# Fitting a minibinder to an actinomycete polyketide cyclase family protein

A surface that mixes oily side chains with charged and polar groups poses a double problem. A binder gains by shielding the nonpolar parts from water, but pays for any polar group it buries without a partner. The site considered here is such a surface, spanning a strand, a loop and a helix of an Actinomycetes protein annotated as polyketide cyclase / dehydrase and lipid transport. All structures and binding effects described below are calculated, not measured.

Target sequence: MSQVSCKLVTNADDTPAVLLPVATERVDPWENSDDEGRFRYFLGTPRGEAATVRLAGFQRADGTLYDLALSVDAQEPLDAAAAEQLIEDLGTALEELRRLSR

Starting binder sequence: PNRFYIILNLTIRADSDSGDIVLSIIRYFLNVDSDDDVEVEVEITDEDGDDVTYRITFYFEEED

Predicted structure:
């Protein structure tokens, strides 16, 4: 690692060589579980304006994904137009989530 | 089978349309795939004057 970067990349010696499934806003350090082996949480970059949609989930060391989710947050009260836009953005994000679940 | 969920944290103005907006979002996801093992949870997490904040969680199960 040649860059001055966040220490969240962490224990490089323990880091599985696995690509993230999407562009991410936050990736937690790898953890260990009796059931899942090595795993990590990821939170994707936002989509939308008034209400933002993020894909999230967990990734195993072999690259397979589990507990995929969409998380939606709005900073301001939604009116009907913003709600219609949110429904559209959710549809797009849901299609992406379904592709990743295959 | 693959499972996923959608979590919405939404603030909606409590005018005459706020209930209709929430219902529209719920109905959209109940109909998004006619296959439809969809479970829905709705919780009000905050109220501030005319604004109501909902946490709405959809649980989906899909077949390959």
């Amino acid at each position: 690692m040649s860059q001055v970067s966040c220490k969240l990349v962490t224990n490089a010696d323990d880091t599985p060589a696995v690509l993230l499934p999407v562009a991410t806003e936050r990736v937690d350090p790898w953890e260990n579980s009796d059931d899942e082996g090595r795993f990590r949480y990821f939170l994707g970059t936002p989509r939308g304006e008034a209400a933002t949609v993020r894909l999230a989930g967990f990734q195993r060391a072999d690259g397979t994904l589990y507990d995929l989710a969409l998380s939606v947050d709005a900073q301001e009260p939604l009116d009907a137009a913003a709600a219609e836009q949110l429904i559209e953005d959710l549809g797009t994000a849901l299609e992406e989530l379904r592709r990743l679940s295959r | 089978p693959n499972r996923f969920y959608i979590i919405l944290n939404l603030t909606i103005r409590a005018d005459s349309d706020s209930g209709d907006i929430v219902l529209s979002i719920i109905r959209y996801f109940l109909n998004v795939d006619s296959d439809d093992d969809v479970e829905v949870e709705v919780e009000i997490t905050d109220e501030d004057g005319d604004d109501v904040t909902y946490r709405i969680t959809f649980y989906f199960e899909e077949e390959d």

The 64-residue starting binder has no reliably predicted position on the target. It serves as the first working design, meaning the best so far, from which each mutant is made and against which it is judged. All mutations are in the binder.

## F4A and I12A

The F4A, I12A mutant underperforms in silico. Both mutations cut large hydrophobic side chains on the binder's first strand down to a methyl group. Losing nonpolar surface may be the cost, but neither parent nor mutant docks convincingly, so no contacts can confirm this.

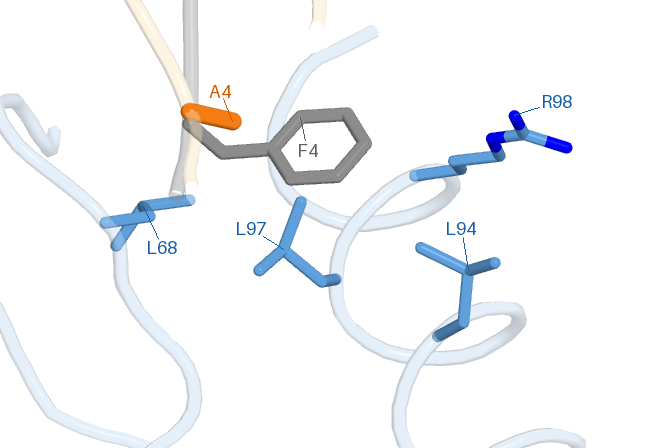
F4A beside target Leu68, Leu94, Leu97 and Arg98, with the old side chain gray, the new one orange and target residues blue. These views use one predicted model apiece and draw its polar contacts as dashes; the text counts only contacts that most of the models share.

## F4Y and I7L

With F4Y and I7L, the calculation shows no clear preference. These conservative first-strand mutations add a hydroxyl to one side chain and move the branch point of another. The binding mode remains unresolved, and the starting design is retained.

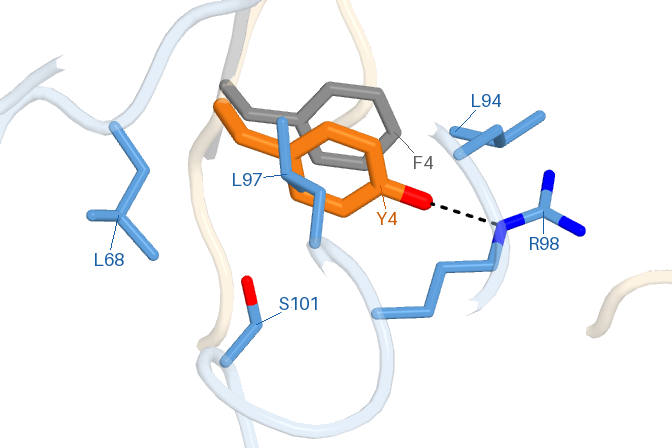
F4Y with target Leu68, Leu94, Leu97, Arg98 and Ser101.

## F4L and D33E

Combining F4L with D33E is disfavored by the calculation. The strand exchanges an aromatic ring for an aliphatic group, while an acidic loop residue grows by one methylene. There is still no dependable interface from which to read a cause.

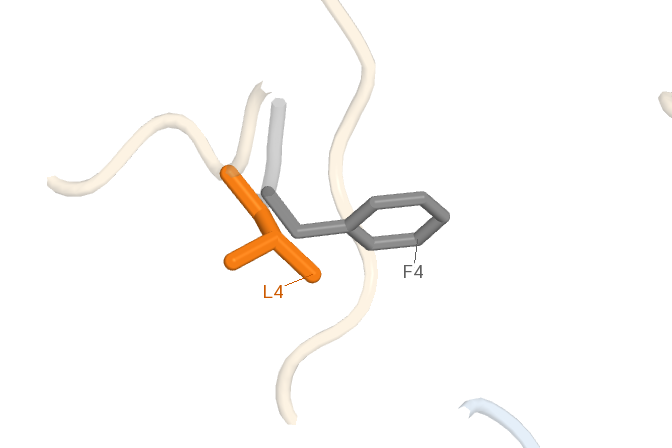
F4L, with the old binder laid onto the new pose and no target residue near enough to draw.

## Y5A and R13I

The mutant carrying Y5A and R13I underperforms the working design in silico. Its first strand loses a phenolic ring at one position and a positive charge at another. With its placement still uncertain, either loss could be responsible.

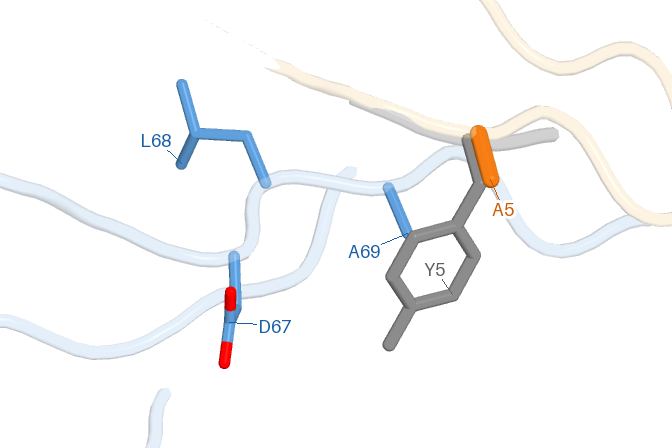
Y5A near target Asp67, Leu68 and Ala69.

## L8P, I12Q and I25L

L8P, I12Q and I25L are together disfavored by the calculation. Proline lacks a backbone NH and tends to disrupt strands, making it a plausible culprit. However, the strand also gains a polar glutamine and the binder's helix swaps isoleucine for leucine, and no trustworthy complex emerges to separate these effects.

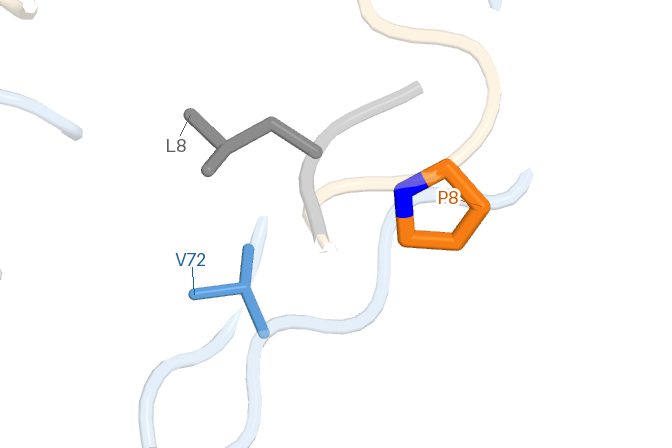
L8P near target Val72, with the old binder laid onto the new pose.

## L8E, Y28F and V32L

In silico, the L8E, Y28F, V32L mutant underperforms. The helix loses a hydroxyl and gains a larger aliphatic group, while the strand acquires a charge in place of leucine. A carboxylate would be costly to bury, though this is conjecture without a settled binding mode.

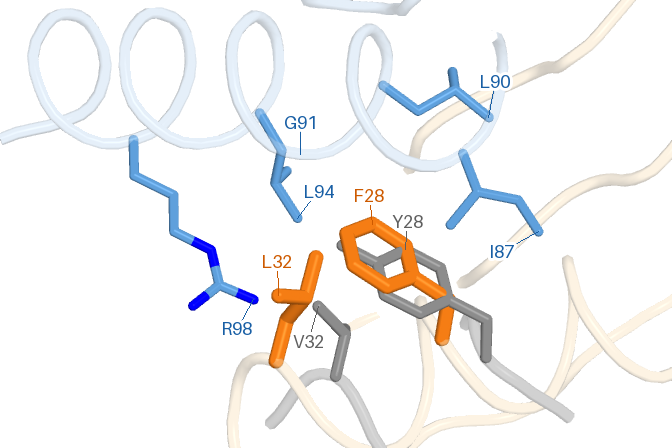
Y28F and V32L with target Ile87, Leu90, Gly91, Leu94 and Arg98.

## Y5K and I12V

Y5K with I12V is strongly favored by the calculation, and this mutant becomes the working design. A defined complex now appears. The backbone of binder Lys5 hydrogen-bonds to that of target Leu68 and Leu70, and the residue rests against target Ala69. Binder Ile7 and Asn9 continue this pairing of strands, while Val12 only grazes target Pro77 and Leu78.

Backbone bonds do not require lysine, so its flexible, water-compatible side chain may simply suit this position. Its contribution cannot be separated from that of the smaller valine.

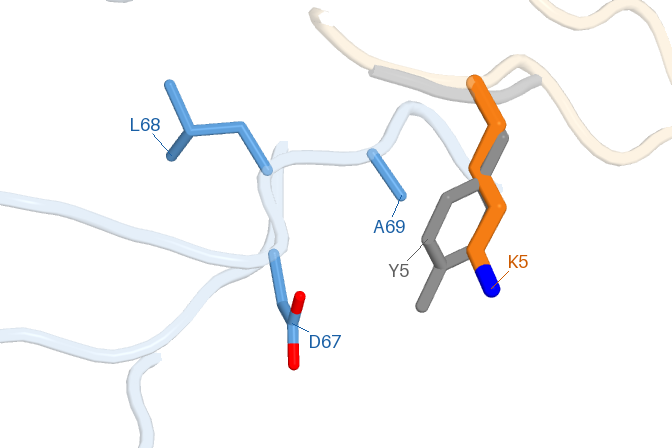
Y5K near target Asp67, Leu68 and Ala69.

## R3V and I7M

R3V plus I7M underperforms by a wide margin in silico. In the working design, binder loop residue Arg3 hydrogen-bonds to target Ser101, despite lying near the like charge of target Arg102. Binder Ile7 pairs through its backbone with target Leu70 and Val72. The mutant no longer docks reliably, perhaps because valine cannot make the side-chain hydrogen bond, or because methionine supports a strand less well than β-branched isoleucine.

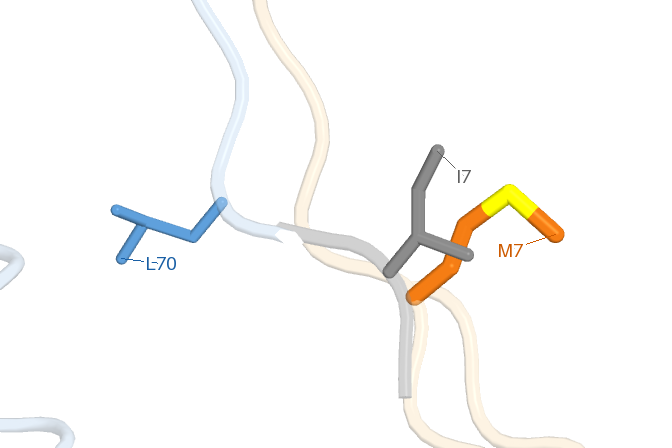
I7M beside target Leu70.

## N9G and I25V

The calculation disfavors N9G with I25V. Binder Gly9 keeps the backbone bonds to target Val72 and Ala74 but loses the hydrogen bond from Asn9 to target Asp73. On the binder's helix, Val25 scarcely reaches target Ile87, against which Ile25 fits closely. Binder Leu10 and Ile21 also lose contact with target Leu86 and Ala83, respectively. Backbone pairing evidently does not make up for thinner side-chain contact.

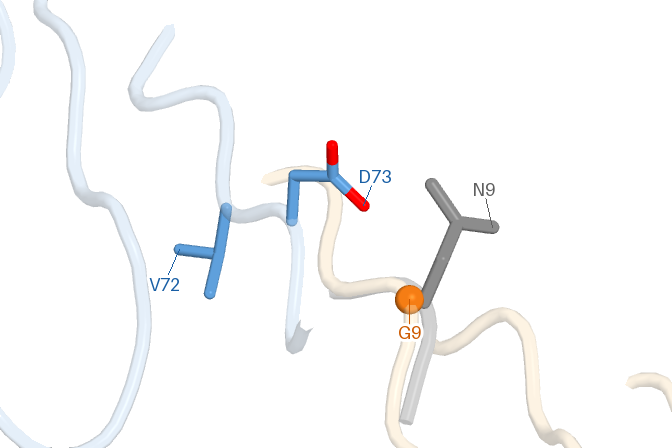
N9G with target Val72 and Asp73.

## K5L, N9Y and T11W

The K5L, N9Y, T11W mutant is heavily disfavored by the calculation. All three positions pair with the target backbone in the working design, where binder Thr11 bonds to target Leu78 and lies against Pro77. The mutant has no well-defined interface. Large rings may crowd the strand pairing, although the loss of lysine or of the Asn9 bond to target Asp73 could also matter.

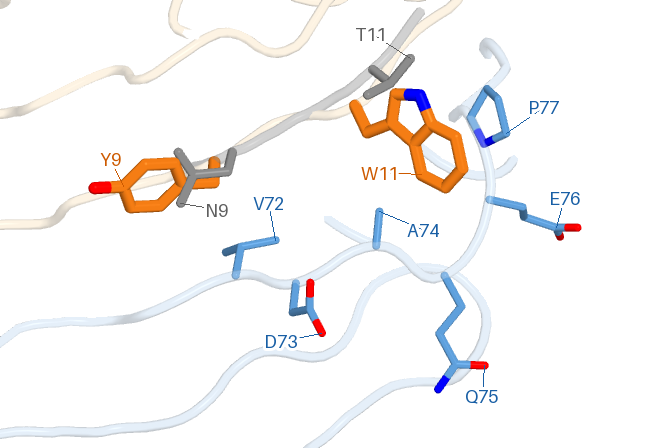
T11W and N9Y along target Val72, Asp73, Ala74, Gln75, Glu76 and Pro77.

## N9F, L10I and Y28W

Together, N9F, L10I and Y28W badly underperform in silico. Phenylalanine cannot replace the hydrogen bond from binder Asn9 to target Asp73. Isoleucine reshapes the side chain that meets target Leu78 and Leu86, and tryptophan enlarges the ring lying on target Ile87 and Gly91. Any of these might explain why the predicted complex becomes unreliable.

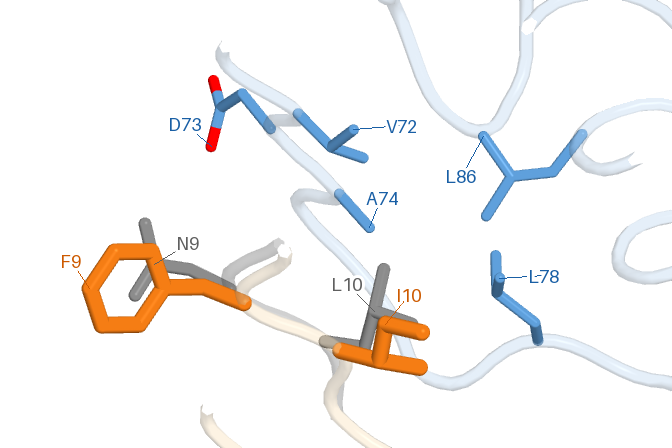
N9F and L10I with target Val72, Asp73, Ala74, Leu78 and Leu86.

## K5Y and I25W

K5Y with I25W is sharply disfavored by the calculation. Tyrosine returns to the strand position beside target Ala69, and a bulky indole replaces the helix side chain that contacts target Ile87. The defined binding mode disappears. This fits a preference for lysine at binder position 5, but crowding by tryptophan is an equally possible cause.

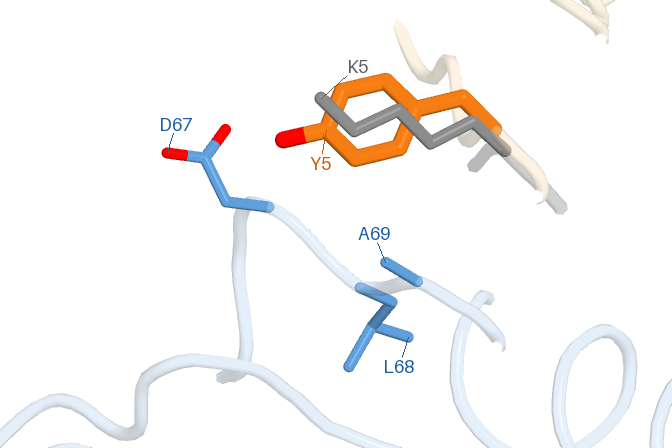
K5Y near target Asp67, Leu68 and Ala69.

## I21A and Y28F

The I21A, Y28F mutant outperforms the working design in silico and replaces it. Binder Ile21 lies against target Asp79, Ala80 and Ala83, whereas the smaller Ala21 meets Leu78. Binder Phe28 keeps the tyrosine's contacts with target Ile87 and Gly91 and adds Leu90, a nonpolar setting that plausibly suits a ring without a hydroxyl. The earlier mutant containing Y28F had other mutations and no defined interface, so it is a poor comparison.

Nearby, binder Arg13 gains a salt bridge to target Glu76 and joins Ser18 against target Pro77. Binder Leu10 loses its packing and Thr11 its backbone bond, so the benefit may reflect a broader adjustment.

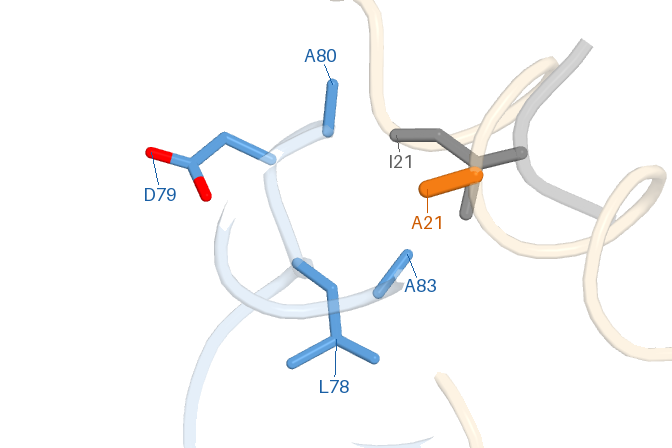
I21A with target Leu78, Asp79, Ala80 and Ala83.

## P1S, T11I and F29L

The calculation favors P1S, T11I and F29L, and all three are carried forward. Binder Ile11 extends the threonine's contact with target Pro77 to Glu76, probably by offering more nonpolar surface. Binder Leu29 meets target Leu90 just as phenylalanine does, and position 1 makes no lasting contact with either residue.

Binder Ile6 gains target Leu94, while Phe4 leaves target Arg98 and Phe28 leaves target Gly91. The salt bridge from binder Arg13 is also lost, suggesting that it is dispensable.

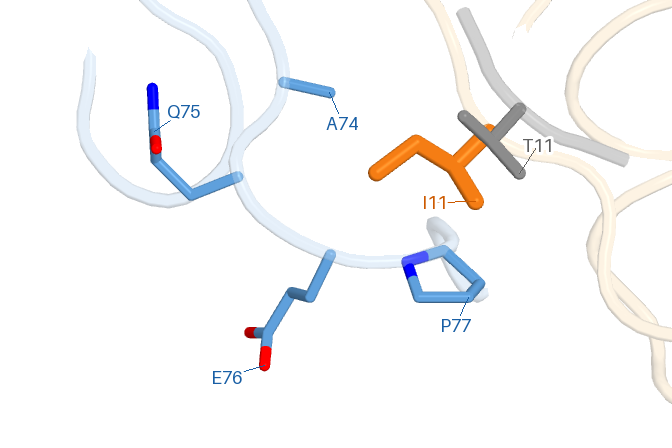
T11I with target Ala74, Gln75, Glu76 and Pro77.

## A21I and D33L

A21I with D33L performs about as well as the working design in silico, and is not adopted. Binder Ile21 keeps target Leu78 and adds Asp79. In the binder's loop, Asp33 only brushes target Arg98, whereas Leu33 settles on target Leu94. However, binder Phe4 and Ile6 both lose Leu94, and Lys5 gives up its backbone bond to target Leu68 as Ile11 gains one to Leu78. Contacts appear to be traded rather than added.

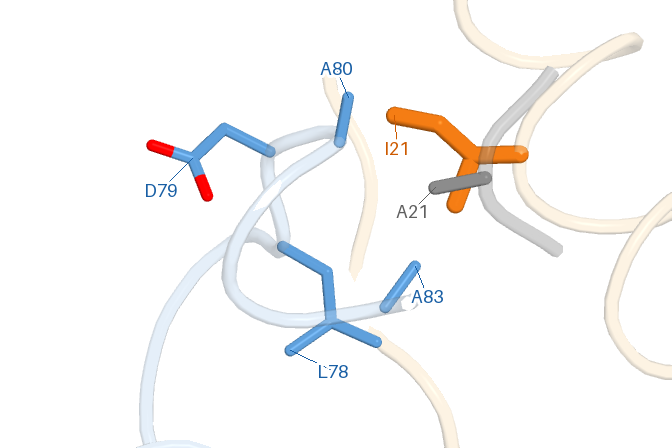
A21I with target Leu78, Asp79, Ala80 and Ala83.

## D17E and Y59D

The D17E, Y59D mutant greatly underperforms in silico, leaving the working design in place. On the binder's helix, Asp17 just touches target Leu78, but the longer Glu17 presses against target Asp79, bringing negative charges together. Binder Lys5, Ser18 and Leu29 lose their packing against target Ala69, Pro77 and Leu90, respectively, despite some new contacts elsewhere. Repulsion is a likely contributor. Position 59, on the binder's third strand, has no persistent target contact, but replacing its ring with a charge could disturb the fold.

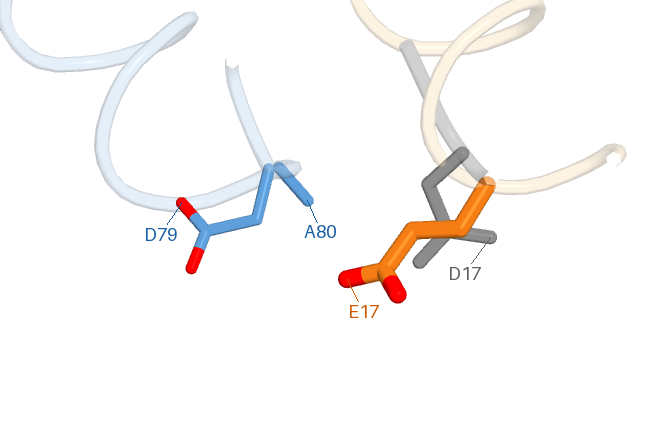
D17E beside target Asp79 and Ala80.

## What the predictions favor at this site

The best design overall carries P1S, Y5K, T11I, I12V, I21A, Y28F and F29L. It far outperforms the starting design in silico, and its interface is predicted with confidence.

Final binder sequence: SNRFKIILNLIVRADSDSGDAVLSIIRFLLNVDSDDDVEVEVEITDEDGDDVTYRITFYFEEED

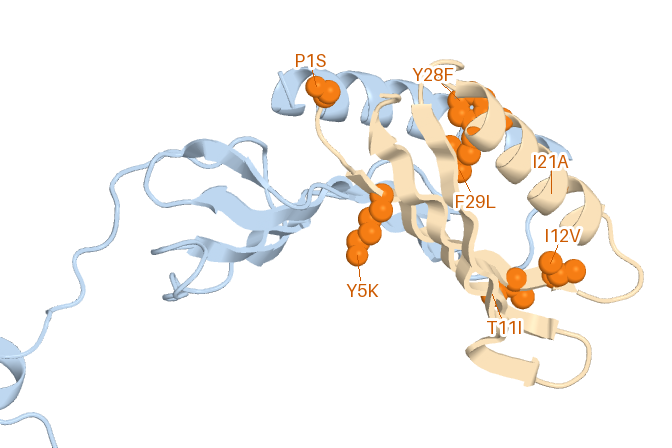
The whole final complex, with the target pale blue, the binder pale orange and side chains that differ from the start as orange spheres.

The predictions favor a binder strand that pairs with the target backbone from Leu68 to Ala74 through binder positions 5, 7 and 9. The preferred combination has flexible lysine at 5, β-branched isoleucine at 7 and asparagine at 9 to hydrogen-bond with target Asp73. Between and beside these, hydrophobic binder Phe4, Ile6 and Leu8 cover target Leu68, Leu70, Val72, Leu94 and Leu97.

On the binder's helix, the favored side chains are nonpolar and no larger than phenylalanine: Ile25, Phe28, Leu29 and Val32 follow the target helix from Ala83 to Leu94. Binder Ile11, Arg13 and Ser18 gather around target Pro77, while position 21 can meet target Leu78 with either alanine or isoleucine.

Because the mutations come in groups, the cautions are provisional. The predictions argue against aromatic residues at binder positions 5 and 9, tryptophan at 11, 25 or 28, trimming the side chains at 9 and 25, and extending an acidic side chain toward target Asp79.